The starting design is a helical minibinder of 63 residues, modelled with its second and third helices lying across the strands and loops of its target, the archaeal 30S ribosomal protein S3ae. Every structure and binding effect described here is computed, and nothing has been measured.

The target reads: MAIKGKVTKLKTRKGKKKWFPVKAPKIYNNKDLPQVTAYEPTELVGRMIMINMKEITGSGRDSNSRAKFEIVKVQGDTAMTESRGFFVSDAQVARVGRKAVTRIESVFYVNDKNGTKIKFKILLGSKNNISRVVQHEVRMLSENSIEKAVKKMDAESVFTVEAVKKFSTEIKKLSKPIYPINDAIIWKSSIVD

The starting binder reads: HSEEEEREERAIAEQRRILDEMAAEGTLDDFEAVMKIIDQLAGGNFDLASKMQQLREEALAEQ

This is the structural model for those sequences.
């Protein structure tokens, strides 16, 4: 432990830190990710990393979103990860929100098919004024749509660009007979605990 | 240097200073605290945030 303060610093001498390869989840074909450091590979288990989705998909249009991965085990000297969340940049969401006359935000929880609890934050935007009664109806319909879809999925599959796009498309489809929504963004989704 | 490149260089320099302080305090491994700082400095630019995350990992390697 380093001594805190401006006067002295102590370095730990536990040998030399090493760099370890990291693999993306199996759903991404174990793609290579930036390496991580530790003294021993066992220290890596439980560590979180954030990866720009364009690094995973290879598409520049995915540059406004990130995946959260957790290192769940080490095989040899290679860290293996599982997906734990999906996040869109606040700047991108702000741009969409600024275009909207009516903004509907919702934070809610759903369970996947295995009982894993997942927190969602979504933004729905309309270029028209929408009454509060209609906003409530659209919000509830949107939450229910995601709940039903996620209940049939593994948690890791929830955090893909494809899944997020499907959630957005379905919300817009289901809301259309009630009131057309211009934008539906899955802002944040992550495993709770 | 363009003005955007100069802004990025200043953000990276500021991050480096903060990371040095966190290393001295033994808090550089606090993922949530570090990501909050990186996102604040990167201003929503995830390419810059990725570069900053790599710089953090290099700093961790020096401990």
């Amino acid at each position: 432990m380093a001594i805190k303060g401006k006067v002295t610093k102590l370095k730990t001498r536990k040998g030399k830190k090493k760099w370890f390869p990291v693999k993306a989840p199996k759903i991404y074909n174990n793609k290579d990710l930036p390496q991580v450091t530790a003294y021993e590979p066992t220290e890596l288990v439980g560590r979180m990393i954030m990866i720009n989705m364009k690094e995973i998909t290879g598409s520049g249009r995915d540059s406004n979103s990130r995946a959260k991965f957790e290192i769940v085990k080490v095989q040899g000297d290679t860290a293996m990860t599982e997906s734990r969340g999906f996040f869109v940049s606040d700047a991108q969401v702000a741009r969409v929100g600024r275009k909207a006359v009516t903004r509907i935000e919702s934070v809610f929880y759903v369970n996947d098919k295995n009982g894993t609890k997942i927190k969602f934050k979504i933004l729905l935007g309309s270029k028209n004024n929408i009454s509060r009664v209609v906003q409530h109806e659209v919000r509830m319909l949107s939450e229910n749509s995601i709940e039903k879809a996620v209940k049939k999925m593994d948690a890791e599959s929830v955090f893909t660009v494809e899944a997020v796009k499907k959630f957005s498309t379905e919300i817009k489809k289901l809301s259309k007979p009630i009131y057309p929504i211009n934008d539906a963004i899955i802002w944040k989704s992550s495993i709770v605990d | 240097h363009s003005e955007e490149e100069e802004r990025e260089e200043r953000a990276i320099a500021e991050q480096r200073r903060i990371l040095d302080e966190m290393a001295a305090e033994g808090t550089l491994d606090d993922f949530e605290a570090v990501m909050k700082i990186i996102d604040q400095l990167a201003g929503g630019n995830f390419d810059l945030a990725s570069k900053m995350q790599q710089l953090r990992e290099e700093a961790l390697a020096e401990q």

From binder helix 2, F31 and M35 meet the target around M50, while the binder's E32 and D39 pair with target K68 and R66. From helix 3, F46 rests near target N64, and binder D47 pairs with target K54. Farther along, binder E57, E58 and A61 gather around target W19.

Trial 1 makes the binder replacements A24H, D39E, Q54P and E57P. A24 has no lasting target contact, D39 pairs with target R66, and Q54 grazes target W19 and P34. E57 lies against target W19 and V36, hydrogen-bonds to T37 and forms a salt bridge with R47. The result is a large predicted loss, and the binder can no longer be placed reliably. The prolines probably disrupt helix 3, though no replacement is tested alone.

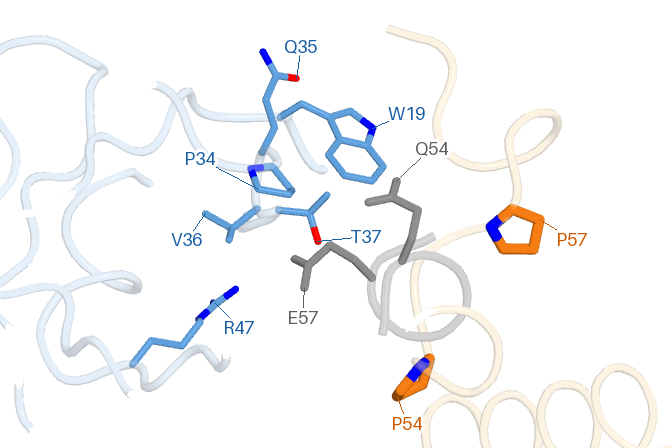
E57P and Q54P are overlaid on the earlier pose near target W19, P34, T37 and R47, with old side chains gray, new ones orange and target residues blue. Dashes in these pictures mark polar contacts in a single prediction; the text goes by what most predictions agree on, which may be fewer bonds.

Trial 2 combines E25S, Q53Y, Q54D and L60R. E25 has no steady partner, Q53 brushes target M50 and R66, Q54 brushes target W19 and P34, and the backbone of L60 hydrogen-bonds to target K17. The variant scores far below the running best. Its pose is uncertain, and the blame cannot be assigned to any one change.

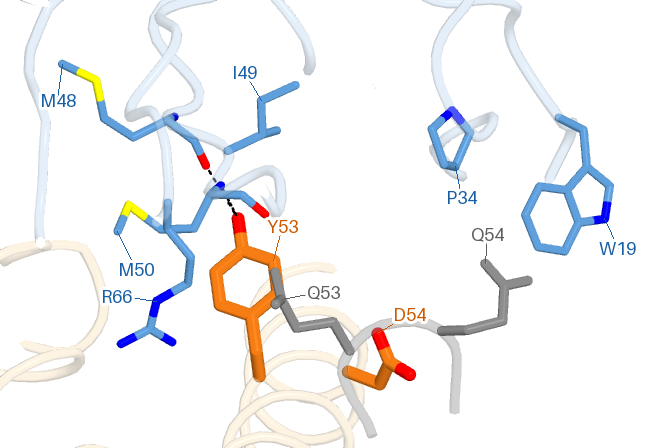
Q53Y and Q54D are shown with target W19, P34, M50 and R66.

Trial 3 makes Q40R alone, at a helix 2 position without steady target contact. It is predicted to be very harmful. No dependable pose emerges, and the contacts do not explain why.

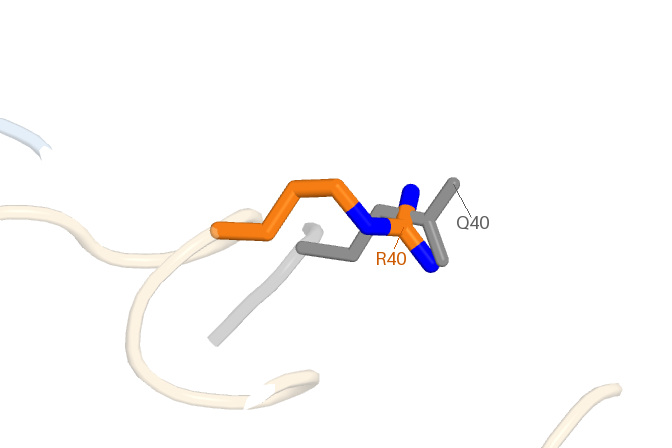
Q40R is shown with no target residue close enough to draw.

Trial 4 tries Q63E at the binder's tail, where the backbone hydrogen-bonds to target Y39. This is computed to be unfavorable, and the placement becomes doubtful. Glutamate could make the same backbone bond, so the added charge may be responsible.

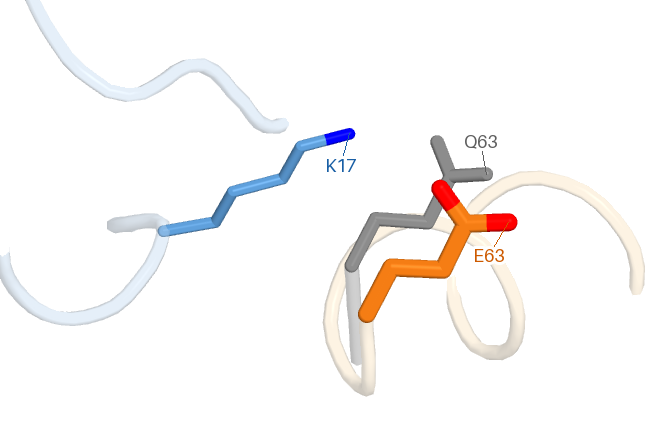
Q63E appears beside target K17.

Trial 5, E57K, reverses the charge of the residue that engages target W19, V36, T37 and R47. A large predicted loss follows, with no trustworthy pose. Lysine would likely repel target R47, where glutamate attracts it.

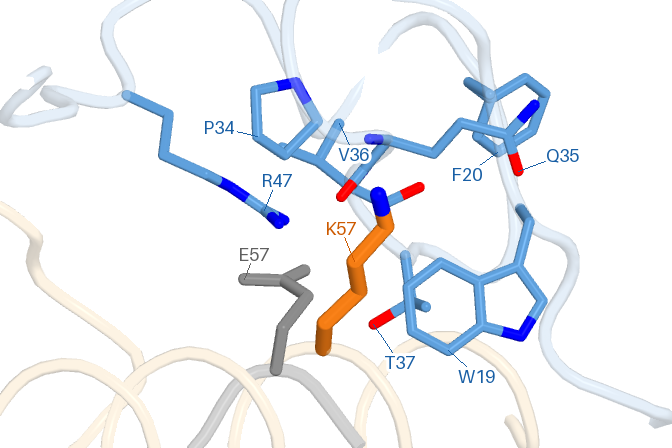
E57K is overlaid on the earlier pose near target W19, V36, T37 and R47.

Trial 6 makes D39V in helix 2, replacing the partner of target R66. It is predicted to be severely damaging and leaves the binding mode unresolved. Valine cannot form the salt bridge, and its branched shape suits helices poorly, so either could contribute.

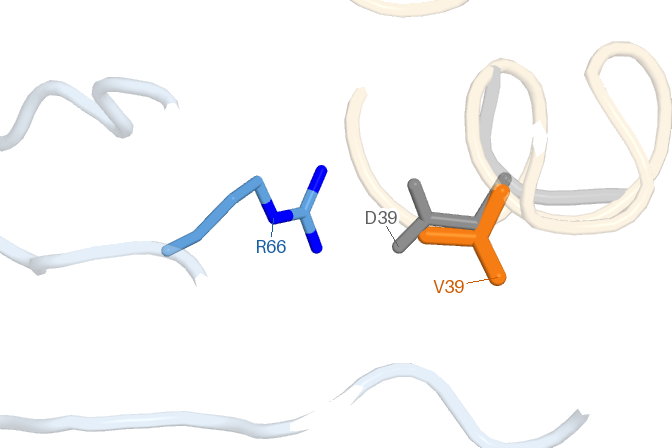
D39V is overlaid on the earlier pose beside target R66.

Trial 7 tries L60W near the end of helix 3, where leucine reaches target K17 through its backbone. The replacement is predicted to be tolerated, scoring about level with the running best, and is not kept. Tryptophan retains that bond, leans against target K17 and T37, and hydrogen-bonds to T37. Elsewhere, binder D47 gains a hydrogen bond to target N52, while binder F31 leaves target M48, I49 and M50 for R47. These gains and losses may cancel.

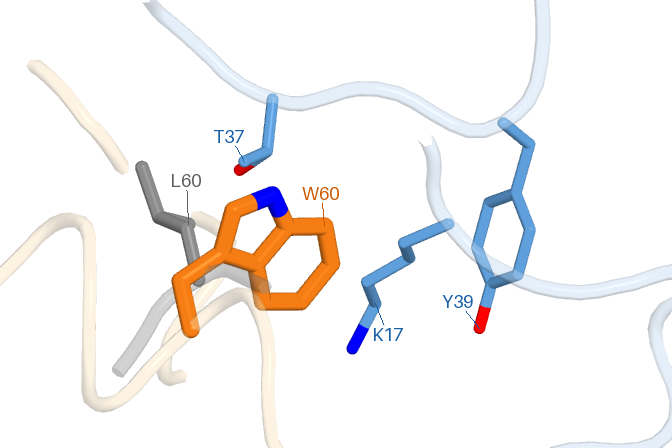
L60W is shown with target K17, T37 and Y39.

Trial 8, F31Y, adds a hydroxyl to the helix 2 ring that covers target M48, I49 and M50. It scores below the running best and cannot be positioned with confidence. A polar group is plausibly costly to bury against this greasy patch.

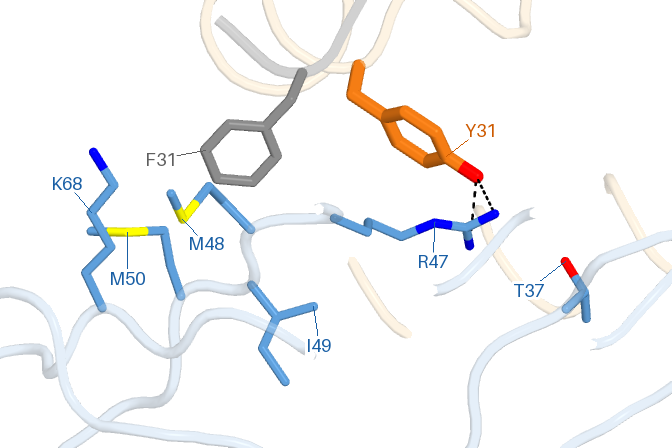
F31Y is shown with target R47, M48, I49 and M50.

Trial 9 brings together E25D, F31L, E57L and A61S. E25 has no regular contact, F31 covers target M48 through M50, E57 engages target W19, V36, T37 and R47, and A61 nestles against target W19 and T37. The set is computed to be strongly unfavorable, with no settled pose. Losing the acid at position 57 is a reasonable suspect given trial 5, but its share is unknown.

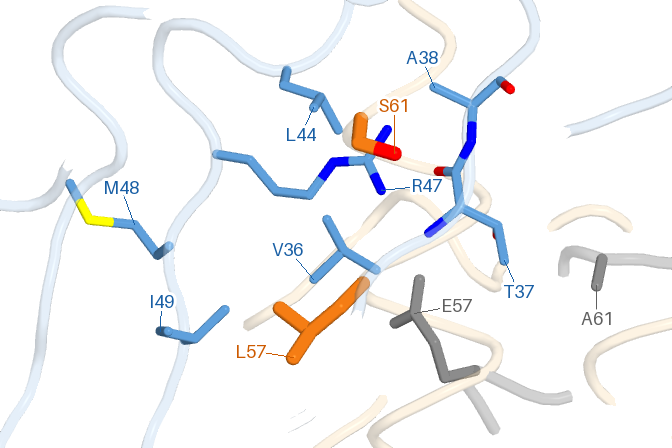
E57L and A61S are overlaid on the earlier pose near target V36, T37 and R47.

Trial 10 makes E62R at the end of helix 3, where glutamate has no persistent target contact. It brings a large predicted gain and becomes the running best. The arginine has no persistent contact either, so the interface offers no explanation. One possibility is that a positive charge steadies the helix, whose C-terminal end carries a partial negative charge.

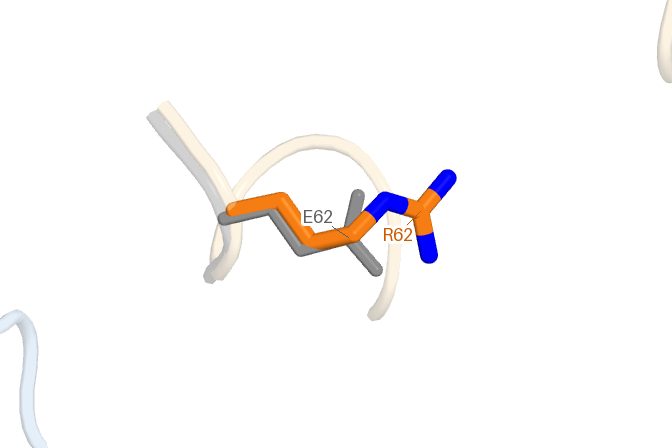
E62R is shown with no target residue within drawing range.

Trial 11 returns to Q40R, now with E62R in place and Q40 still lacking a target partner. The variant scores far below the running best. As before, the pose is unreliable and the contacts give no reason.

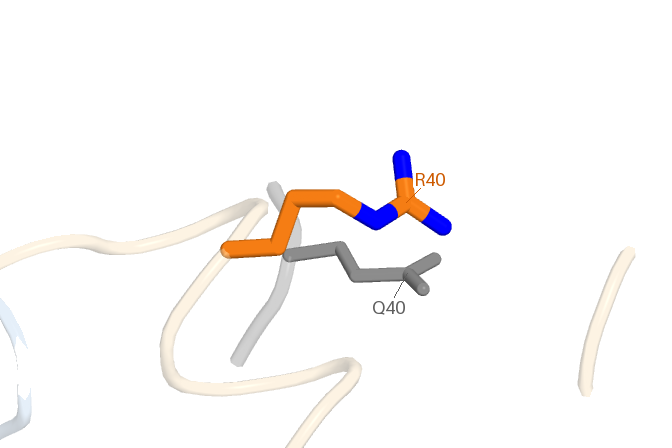
Q40R appears without any target residue near enough to show.

Trial 12 makes F46V in helix 3, where the ring rests against target N64, S65, R66, V88 and S89. This is predicted to be highly damaging, and no clear docking arrangement remains. Valine may be too short to reach across this surface, and its branching next to the backbone may weaken the helix.

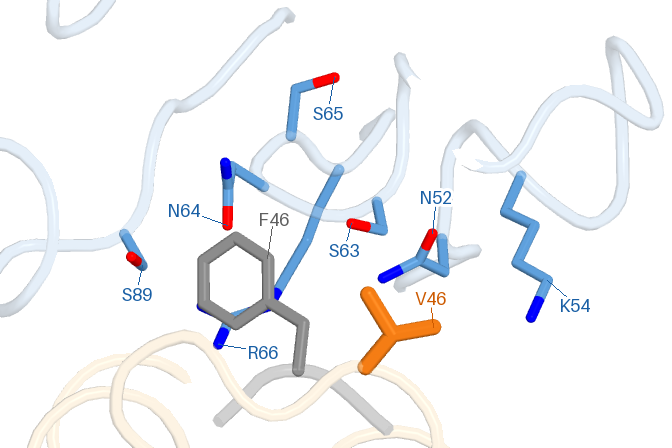
F46V is shown with target N64, S65, R66 and S89.

Trial 13 tries L60K, changing the leucine whose backbone bonds to target K17. The outcome is a large predicted loss. The bond survives, but the lysine sits close to target R47, which suggests repulsion between like charges.

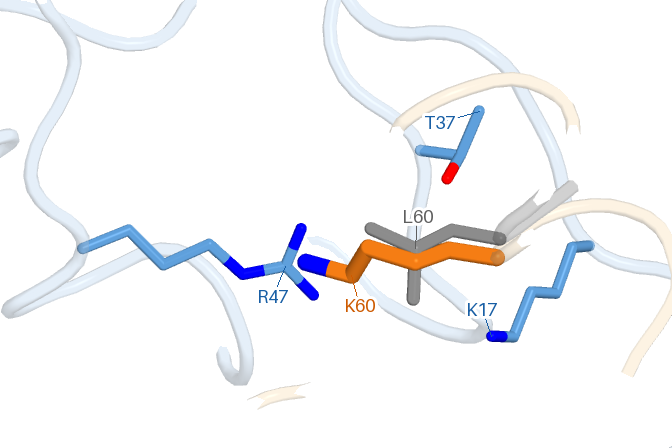
L60K is shown with target K17, T37 and R47.

Trial 14 makes Q53L in helix 3, where glutamine only skims target M50 and R66. It is predicted to be helpful and joins E62R in the running best. Leucine settles against target M50, probably extending the hydrophobic contact that binder F31 and M35 already make there.

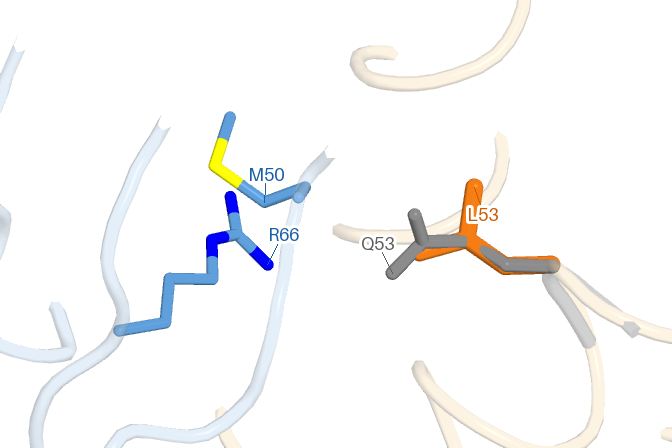
Q53L is shown with target M50 and R66.

Trial 15 combines Q15L, E25S, Q40R and F46L. Q15 and E25 in helix 1 and Q40 in helix 2 have no stable target contacts, while F46 lies against target N64, S65, R66, V88 and S89. The combination is computed to be favorable, and all four replacements are carried forward. L46 keeps those neighbours except V88, the other new residues find no steady partner, and binder D47 loses a hydrogen bond to target N52. These contacts do not explain the gain, and no single replacement earns the credit. Notice that Q40R, predicted to be very harmful alone, is accommodated here, so its effect may depend on the rest of the sequence.

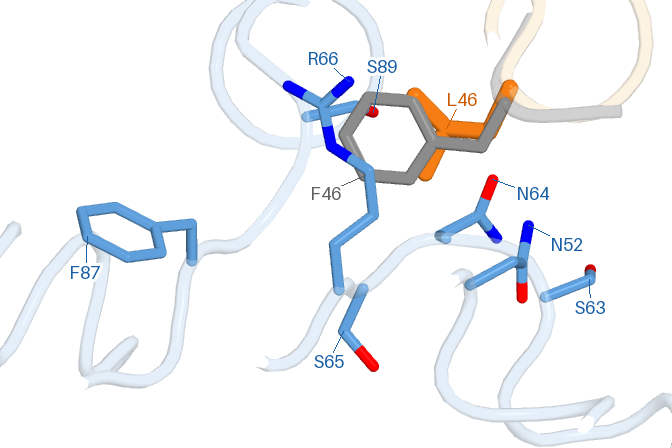
F46L is shown with target N64, S65, R66 and S89.

Trial 16 makes F31Q, L46I, D47G and L60N. F31 covers target M48 through M50, L46 meets target N64 through R66 and S89, D47 pairs with target K54, and L60 bonds through its backbone to target K17. The variant scores far below the running best and has no convincing placement. Removing hydrophobic surface and a salt bridge while putting glycine into a helix could all contribute.

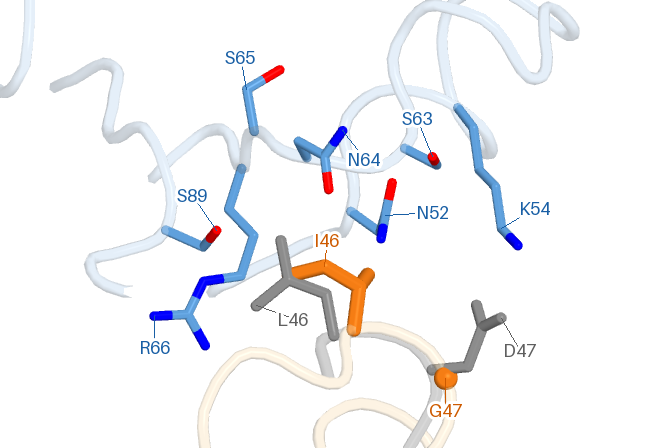
L46I and D47G are overlaid on the earlier pose near target K54, N64, R66 and S89.

Trial 17 tries L60F, again at the leucine whose backbone meets target K17. It is predicted to be very harmful. Phenylalanine keeps the bond and lies against target K17 and T37, and binder E57 gains a hydrogen bond to T37. However, binder F31 shifts from target M48, I49 and M50 to R47, and binder R56 approaches that same positive residue. Tryptophan also displaces F31 without a predicted loss, so the shift alone is not the explanation. The added repulsion, or the lack of tryptophan's own hydrogen bond, may matter, though the two trials start from different designs.

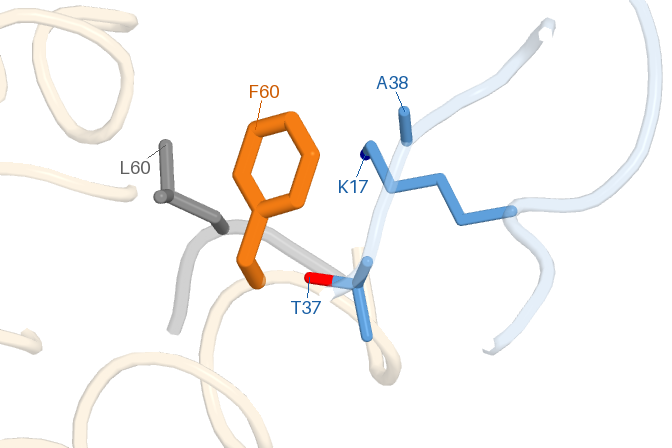
L60F is shown with target K17, T37 and A38.

The best design overall comes from trial 15. It carries Q15L, E25S, Q40R, F46L, Q53L and E62R, scores far above the start, and has a confidently predicted interface.

Its sequence reads: HSEEEEREERAIAELRRILDEMAASGTLDDFEAVMKIIDRLAGGNLDLASKMLQLREEALARQ

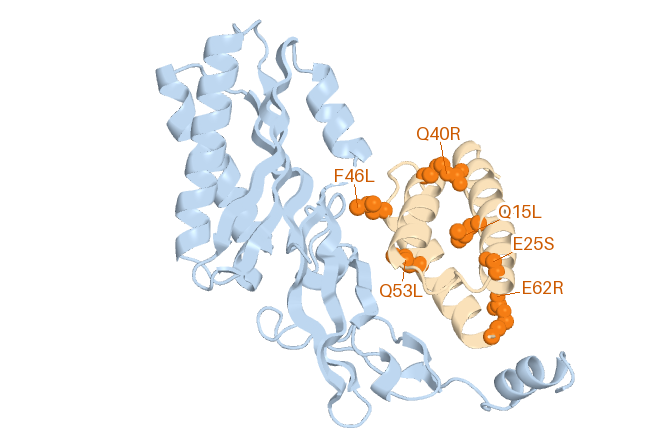
The whole final complex shows the target in pale blue and the binder in pale orange, with side chains that differ from the start as orange spheres.

So what does this target want? The predictions favor hydrophobic side chains around target M50, supplied by binder F31, M35 and L53. They favor acids facing the target's positive residues: binder E57 for R47 and D39 for R66 have the clearest support, while binder E32 for K68 and D47 for K54 are never tested alone. Binder position 46 suits leucine or phenylalanine, and the small A61 fits against target W19 and T37. Binder L60 and Q63 contribute backbone hydrogen bonds, and arginine is preferred to glutamate at 62 despite having no steady contact.

On the binder, the predictions argue against a hydroxyl on the ring at 31, valine at 39 or 46, lysine at 57 or 60, phenylalanine at 60, glutamate at 63 and, probably, proline within helix 3. What they favor is a pair of intact helices that cover the target's methionine patch and meet its basic side chains with acids.